Student: One arginine on a target helix is ringed by acidic and hydrophobic side chains from the binder. What are these two proteins?

Tutor: The target is a DUF3574 domain-containing protein from Blastocatellia, and its partner is a 75-residue minibinder. All structures and binding outcomes here are predictions, with no measurements behind them.

Student: Here is the target sequence: MRNNLLRTTILIATAVSILSIEAFASPGPTLQARSTSALERFLRTELFFGLSKPDGSEVTDEEWIQFLDDVVSPAFPKGYTILLAEGRYQDSSGRTIAEKSRVLVILYPKNKKLESRRKIDMIRAAYIKRFDQEAVIRMDLPGSVDVSFN

And here is the starting binder: MSEEEEKKERKKLKEKAKEIAKEYYGIEDYELAVEESTEGKDSSTFIFDKKTKNLLAAVFYEKETGELITYIMPQ

Predicted complex (target, then binder):
């Protein structure tokens, strides 16, 4: 029974705290929001993708980009942010394990919560299947946030 | 809501997902990989092409309305 979930979880959580400073925003149709500086209520979800595969290989940049184009962009065409990350943890023998990872940051309107979270779980399932992963960690930040596009 | 009702929901989801795979992609049940999830608020089913591992469709059962919500992946 292969269970890499705990190791992936630890690596992803470490990477999140490092990457929250250097976000790489994918600009959606932000120019359509405008006129007055109105704030909209959004929710934030982060998905943590380990790039190690069970066969000892890694998800390549080409495979990652293809996954974004096939699955993520159709689900969130207005945009999202990808952070490049590395998680580190110690295994049971005390040896440090390092794993490259990616963090998908999605802001979505509060009034589209159910629809958006269905798409988020669809993205998780597609990644797990395509790259033989045990899980994709999902972190929903509590509460909502005001987002200004102007 | 009982375990019996949850079983019926999952059965509906699975059958709908298989219908979609056959109708849209011409893929028979034995060529599909079907994965069920109860994470989150809705029960869900994800349908994959067994050979390519591509996601073909997702179906969600919305408990508040009793509706099936379907996503067909673009080709």

How do they meet?

Tutor: That arginine is target Arg118. Binder Asp42 and Glu62 form salt bridges with it, while Phe60, Ile69 and Tyr71 pack against it. Binder Phe46, Phe48, Leu55 and Ala58 cover the helical surface around target Met122 and Ala125. We compare each design with the best so far, the parent sequence.

Student: What is your estimate for the binder substitutions Thr38→Val/Asp42→Glu?

Tutor: Binding strengthens, by this estimate, so this becomes the parent sequence. Thr38 has no steady contact, whereas Val38 packs against target Arg138, and Glu42 keeps the bridge to Arg118. Binder Glu39 trades target Arg124 for Arg117 and Arg138, and binder Glu31 replaces Glu35 at target Lys129. Either substitution could be responsible.

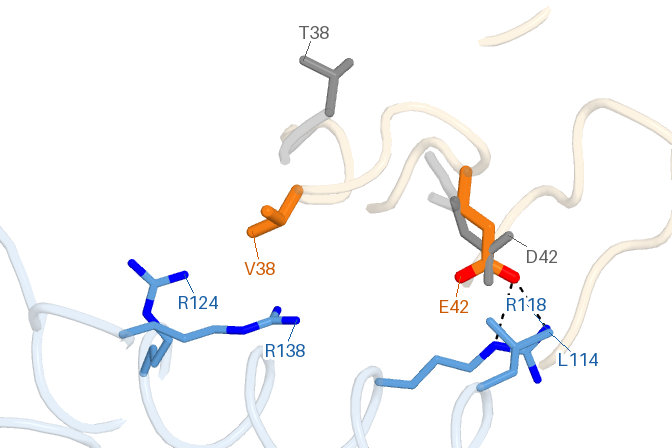
Asp42→Glu and Thr38→Val near target Arg118 and Arg138, with old side chains gray, new ones orange and target residues blue. Throughout, dashed lines are the polar contacts of just the one model drawn; the text goes by what most predictions agree on, which may be fewer bonds.

Student: Does Phe46→Tyr/Tyr71→Phe bring about stronger binding?

Tutor: No, predicted binding weakens. Tyr46 keeps the same partners, but Phe71 lacks the hydroxyl for hydrogen bonding to target Arg118 and packs on Lys119 and Met122. The pose shifts, and binder Val38 leaves target Arg138. The missing hydroxyl may contribute.

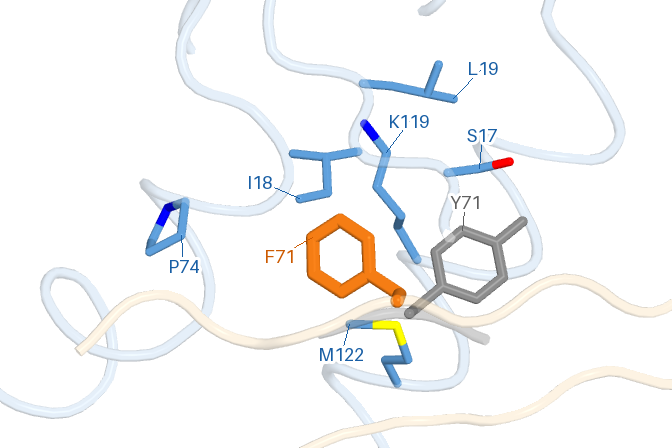
Tyr71→Phe near target Lys119 and Met122, with the old binder laid onto the new pose.

Student: Does the Phe48→Tyr/Glu62→Leu design bind more or less avidly?

Tutor: Less avidly, in the model. Tyr48 keeps its packing and adds a hydrogen bond to the backbone of target Ala125. But Leu62 cannot form a salt bridge and only grazes target Arg118, which binder Ile69 also leaves. Those losses may outweigh the new bond.

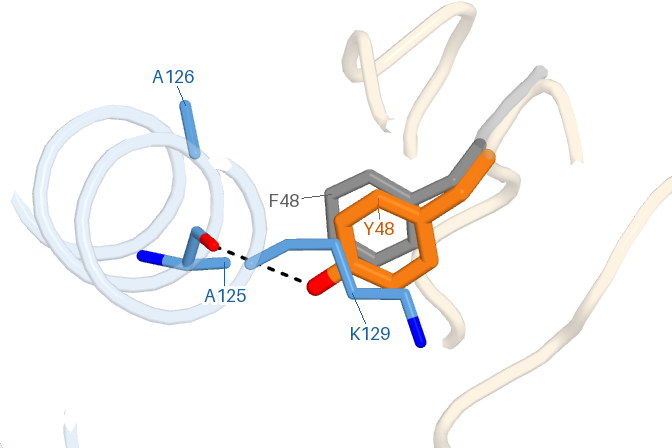
Phe48→Tyr beside target Ala125, Ala126 and Lys129.

Student: Would Phe48→Tyr/Met73→Glu hurt binding?

Tutor: Yes, it's predicted to hurt badly. Tyr48 makes that backbone bond again, but Glu73 exchanges methionine's contact with target Val71 for one with Met122, putting charge against a greasy side chain, a plausible cost. Binder Asn54 also loses its hydrogen bond to target Arg130, and the two chains' Pro74 residues separate.

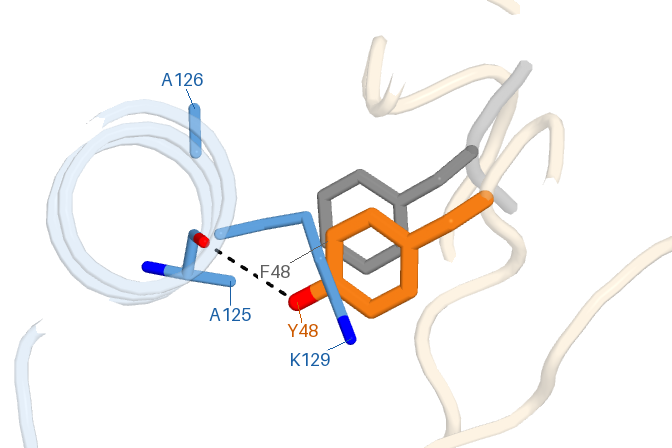
Phe48→Tyr with target Ala125 and Lys129.

Student: How would you estimate Phe46→Thr/Tyr71→Asp?

Tutor: Binding weakens greatly, by this estimate. Phe46 spans target Asp121, Met122 and Ala125, while Thr46 reaches only Ala125. Asp71 touches Met122 but loses tyrosine's hold on Arg118. Removing two rings probably leaves the helix poorly covered.

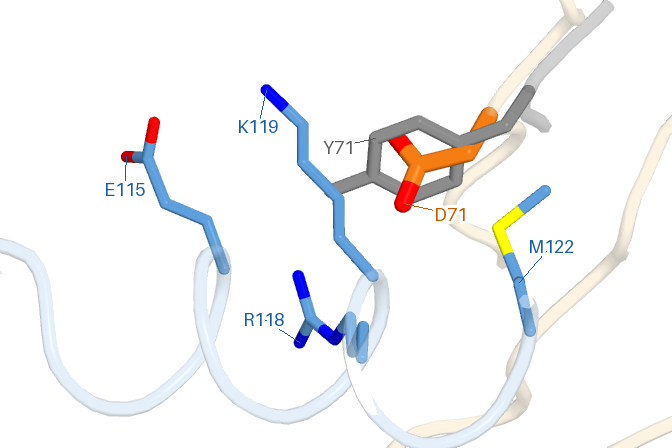
Tyr71→Asp near target Arg118 and Met122.

Student: Does Val38→Ile/Phe48→His give stronger binding?

Tutor: No, computed binding falls sharply. Ile38 loses valine's contact with target Arg138, and His48 keeps Lys129 but lets go of Ala125. A smaller, polar ring may cover that alanine less well.

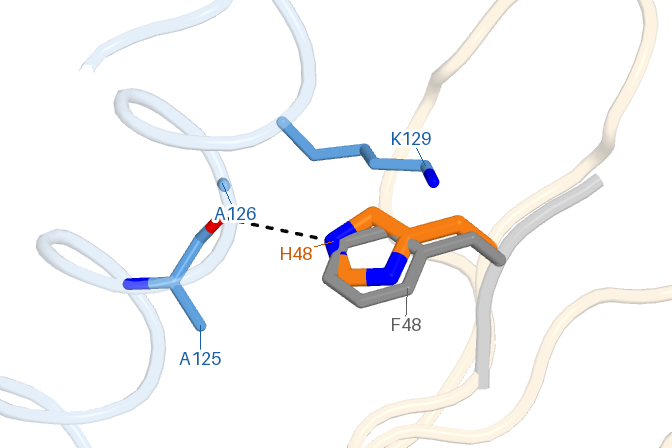
Phe48→His beside target Ala125 and Lys129.

Student: Is binding more or less avid with Arg10→Glu/Ile47→Leu?

Tutor: More avid, as predicted, and both substitutions carry forward. Neither position, one in the binder's first helix and one in its second strand, steadily touches the target before or after. The contacts don't explain this gain.

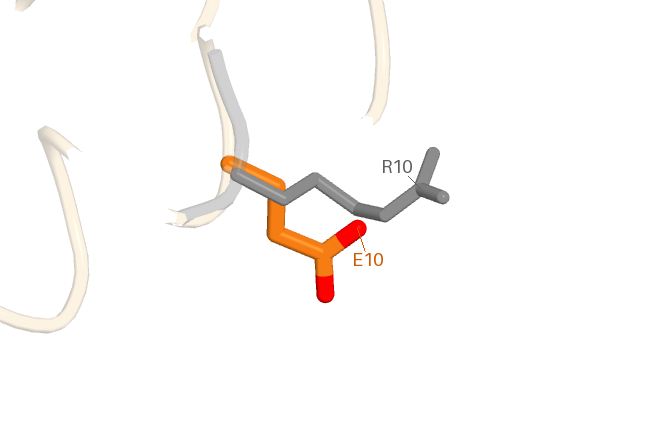
Arg10→Glu, with no target residue close enough to be drawn.

Student: Would Glu39→Asn/Lys53→Glu harm the interaction?

Tutor: Yes, a large loss is expected. Asn39 gives up the bridges to target Arg117 and Arg138, along with an unfavorable approach to Asp140. Binder residue 53 moves from target Lys129 to Leu114 in a different pose, so neither loop substitution can be judged alone.

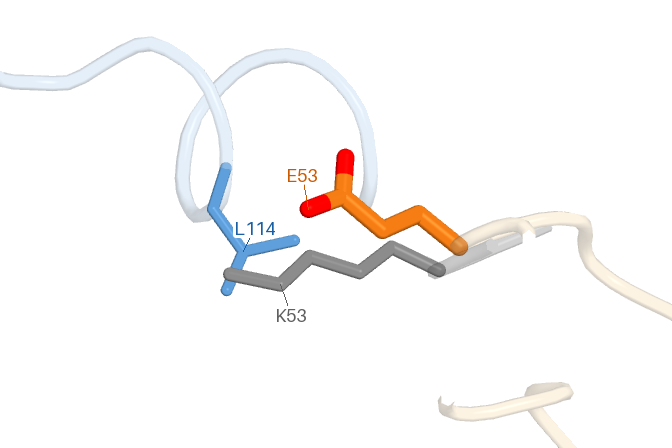
Lys53→Glu near target Leu114, with the old binder laid onto the new pose.

Student: What is your estimate for Ser37→Gln/Glu62→Leu?

Tutor: Much weaker predicted binding. Like serine, Gln37 merely brushes target Asp121, and now Arg117 too. Leu62 again forfeits the Arg118 bridge, and as the pose shifts, binder Ile69 and Lys53 lose their packing. Both Leu62 designs suggest that this position needs its charge.

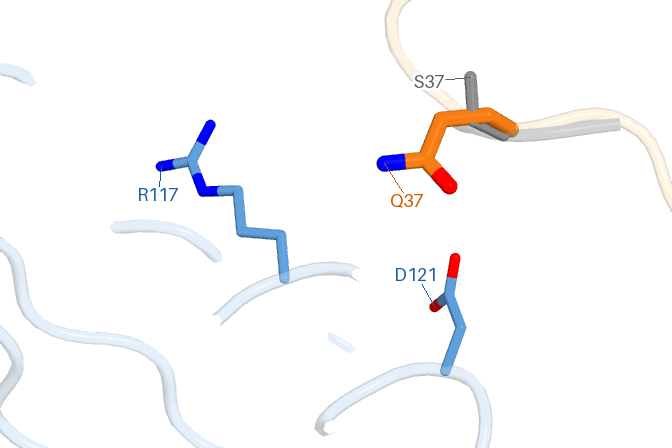
Ser37→Gln near target Arg117 and Asp121.

Student: Does Val38→Pro/Ser44→Pro strengthen binding?

Tutor: No, modelled binding drops steeply. Pro38 still packs on target Arg138, and binder residue 44 has no steady contact either way, so contacts offer no explanation. Proline lacks a backbone amide hydrogen and might disrupt the strand at 44.

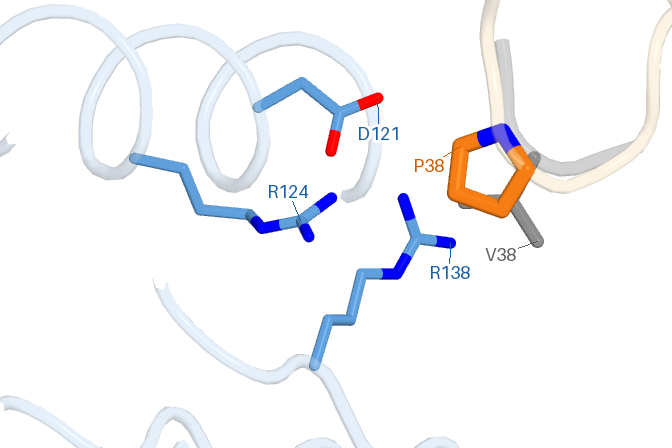
Val38→Pro near target Asp121, Arg124 and Arg138.

Student: How avidly does Glu42→Lys/Met73→Glu bind?

Tutor: Far less avidly, by prediction, and no reliable arrangement emerges. In the parent sequence, Glu42 pairs with target Arg118 and Met73 touches target Val71. Lysine could repel that arginine, while glutamate may suit the valine poorly.

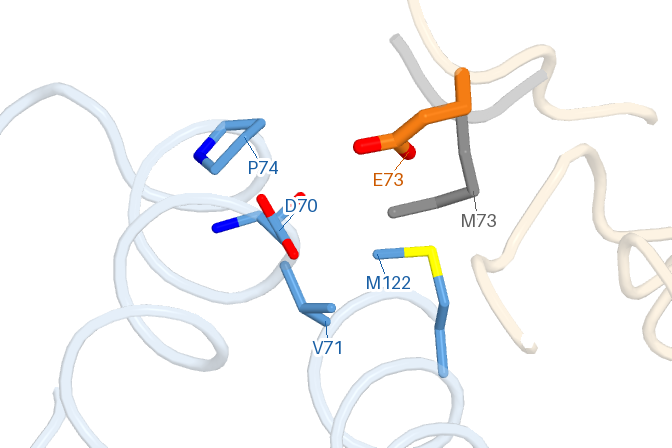
Met73→Glu with target Val71, Pro74 and Met122.

Student: Would Phe60→Gln/Tyr71→Phe hurt?

Tutor: Yes, severely, the model suggests, and the binder's placement becomes uncertain. Both original rings lie against target Arg118 and Met122. Glutamine removes one hydrophobic face and phenylalanine removes a hydroxyl, either of which might matter.

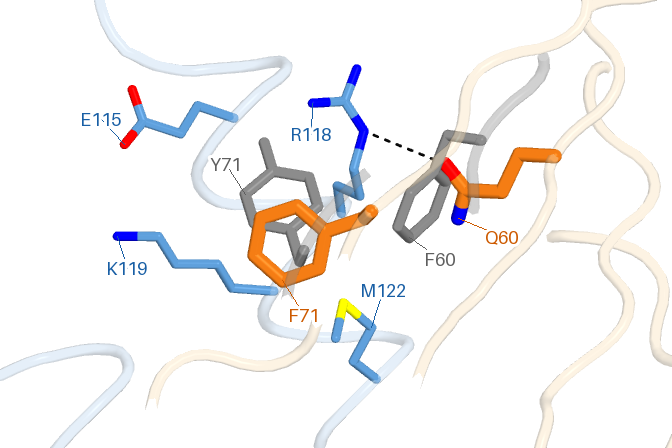
Tyr71→Phe and Phe60→Gln near target Arg118 and Met122.

Student: Could you estimate the effect of Glu31→Ile/Ser37→Asp?

Tutor: Binding weakens, by this estimate. Glu31's salt bridge to target Lys129 gives way to a glancing contact, and the pose shifts. Asp37, like serine, scarcely meets target Asp121. The lost charge pair is a plausible cause.

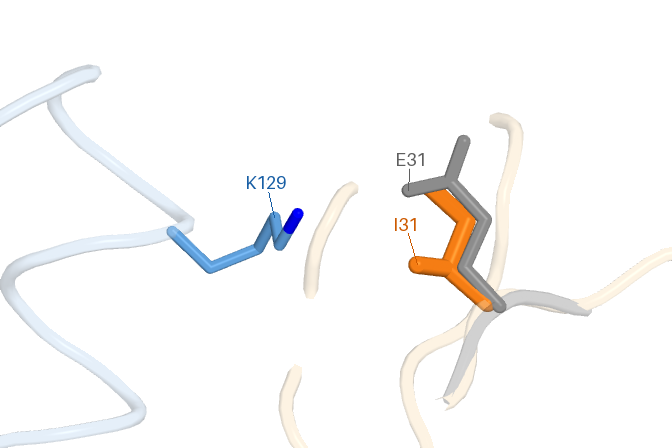
Glu31→Ile near target Lys129, with the old binder laid onto the new pose.

Student: Does Phe46→Val/Phe48→Gln produce stronger binding?

Tutor: No, predicted binding is far weaker, with no dependable pose. These neighboring rings on the binder's second strand cover the target from Asp121 to Lys129, sharing Ala125. A short valine and a polar glutamine probably cannot replace that surface.

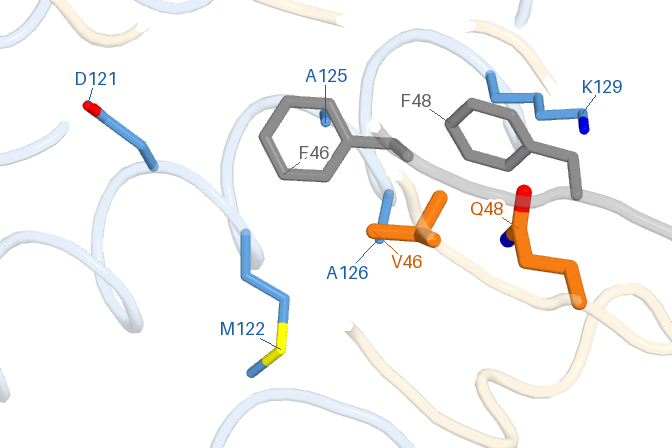
Phe46→Val and Phe48→Gln beside target Met122, Ala125 and Lys129.

Student: Is Glu62→Asp/Ile69→Arg more or less avid?

Tutor: Much less avid, as computed. Asp62 keeps the charge but loses the bridge to target Arg118, perhaps for lack of reach. Arg69 packs there as isoleucine does, but brings positive charge alongside positive charge.

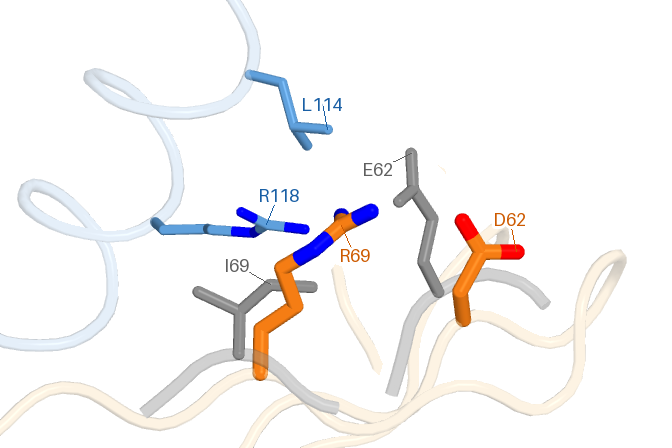
Ile69→Arg and Glu62→Asp near target Leu114 and Arg118.

Student: Would Glu39→Trp/Phe48→Gln impair binding?

Tutor: Yes, it's predicted to hurt greatly, and the model cannot settle on a pose. The design removes both the acid that bridges target Arg117 and Arg138 and the ring over Ala125 and Lys129. Gln48 is suspect again, though never seen alone.

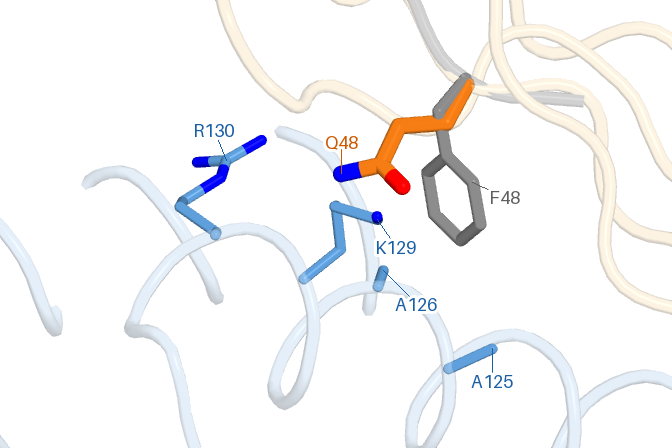
Phe48→Gln near target Ala125 and Lys129, with the variant laid onto the earlier design's pose.

Student: What do you estimate for Glu42→Pro/Phe60→Trp?

Tutor: A large loss of predicted binding. Pro42 gives up the bridge and hardly reaches target Arg118, while Trp60 keeps Arg118 but loses Met122. New contacts, including a hydrogen bond from binder Ser44 to target Arg118, apparently cannot compensate.

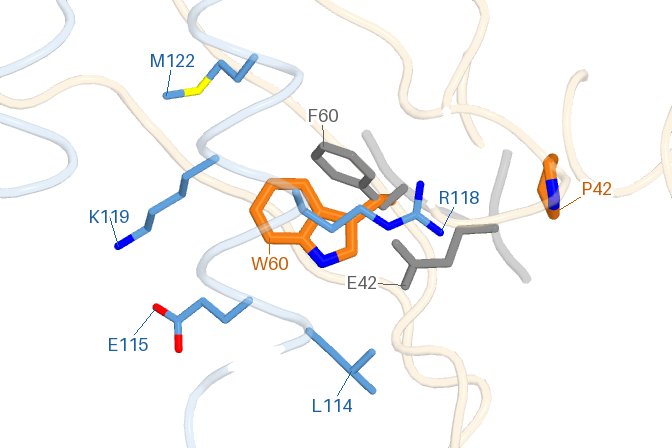
Phe60→Trp and Glu42→Pro near target Arg118 and Met122.

Student: Does Glu42→Val/Phe60→Leu tighten binding?

Tutor: No, expected binding is much weaker, and no trustworthy complex forms. Valine cannot pair with target Arg118 as glutamate does, and leucine may cover Arg118 and Met122 less fully than phenylalanine.

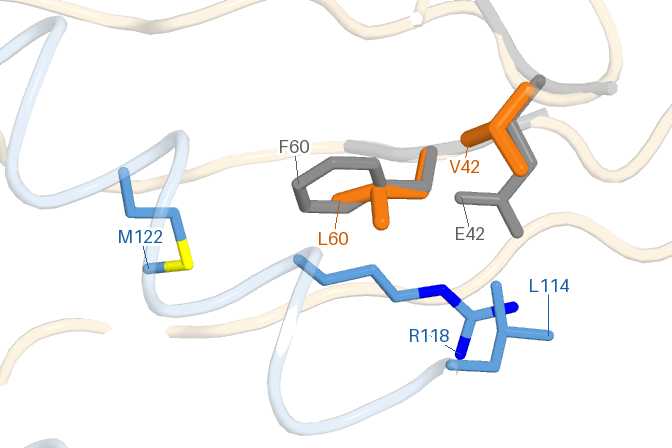
Phe60→Leu and Glu42→Val near target Arg118 and Met122, with the variant laid onto the earlier design's pose.

Student: Does Val34→Phe/Glu39→Asp bind more or less avidly?

Tutor: More avidly, in the prediction, so both are kept. Binder residue 34 has no steady contact before or after. Asp39 loses the bridges to target Arg117 and Arg138 but escapes the like charge of Asp140. At target Lys129, binder Glu31 adds packing, while binder Lys53 brings its positive charge close. These mixed changes don't clearly explain the gain, but the bridges at 39 seem dispensable.

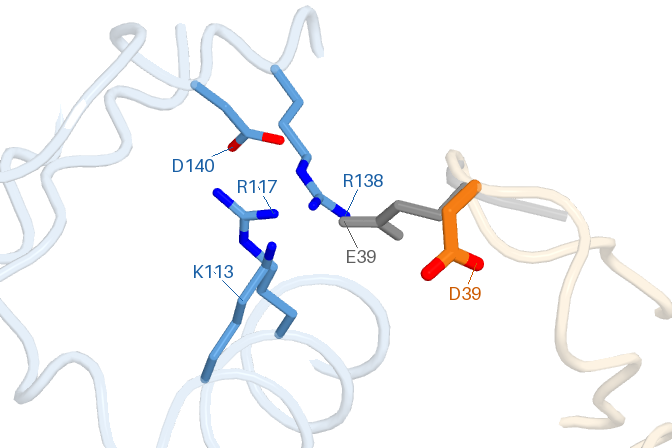
Glu39→Asp near target Arg117, Arg138 and Asp140.

Student: Which design is best overall?

Tutor: That last one, carrying Arg10→Glu/Val34→Phe/Thr38→Val/Glu39→Asp/Asp42→Glu/Ile47→Leu. It has a confidently modelled interface and far stronger predicted binding than the start.

Its sequence is: MSEEEEKKEEKKLKEKAKEIAKEYYGIEDYELAFEESVDGKESSTFLFDKKTKNLLAAVFYEKETGELITYIMPQ

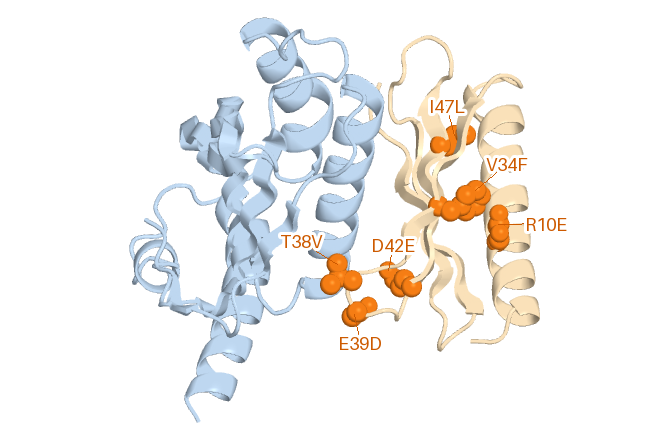
The final complex, with the target pale blue, the binder pale orange and side chains that differ from the start as orange spheres.

Student: So what does this target want from a binder?

Tutor: Because substitutions come in pairs, individual preferences are inferences. Around target Arg118, the predictions favor glutamates at binder 42 and 62, with Phe60, Ile69 and Tyr71 packing against the arginine and the tyrosine offering a hydrogen bond. Over target Met122, Ala125 and Ala126, they favor a hydrophobic surface of binder Phe46, Phe48, Leu55 and Ala58. At the edges, they favor binder Glu31 by target Lys129, Val38 on Arg138, Asn54 by Arg130 and Met73 on Val71.

They disfavor losing acids or adding positive charge beside target Arg118, replacing the binder's central rings with small or polar side chains, putting glutamate at 73, and introducing proline into the second strand.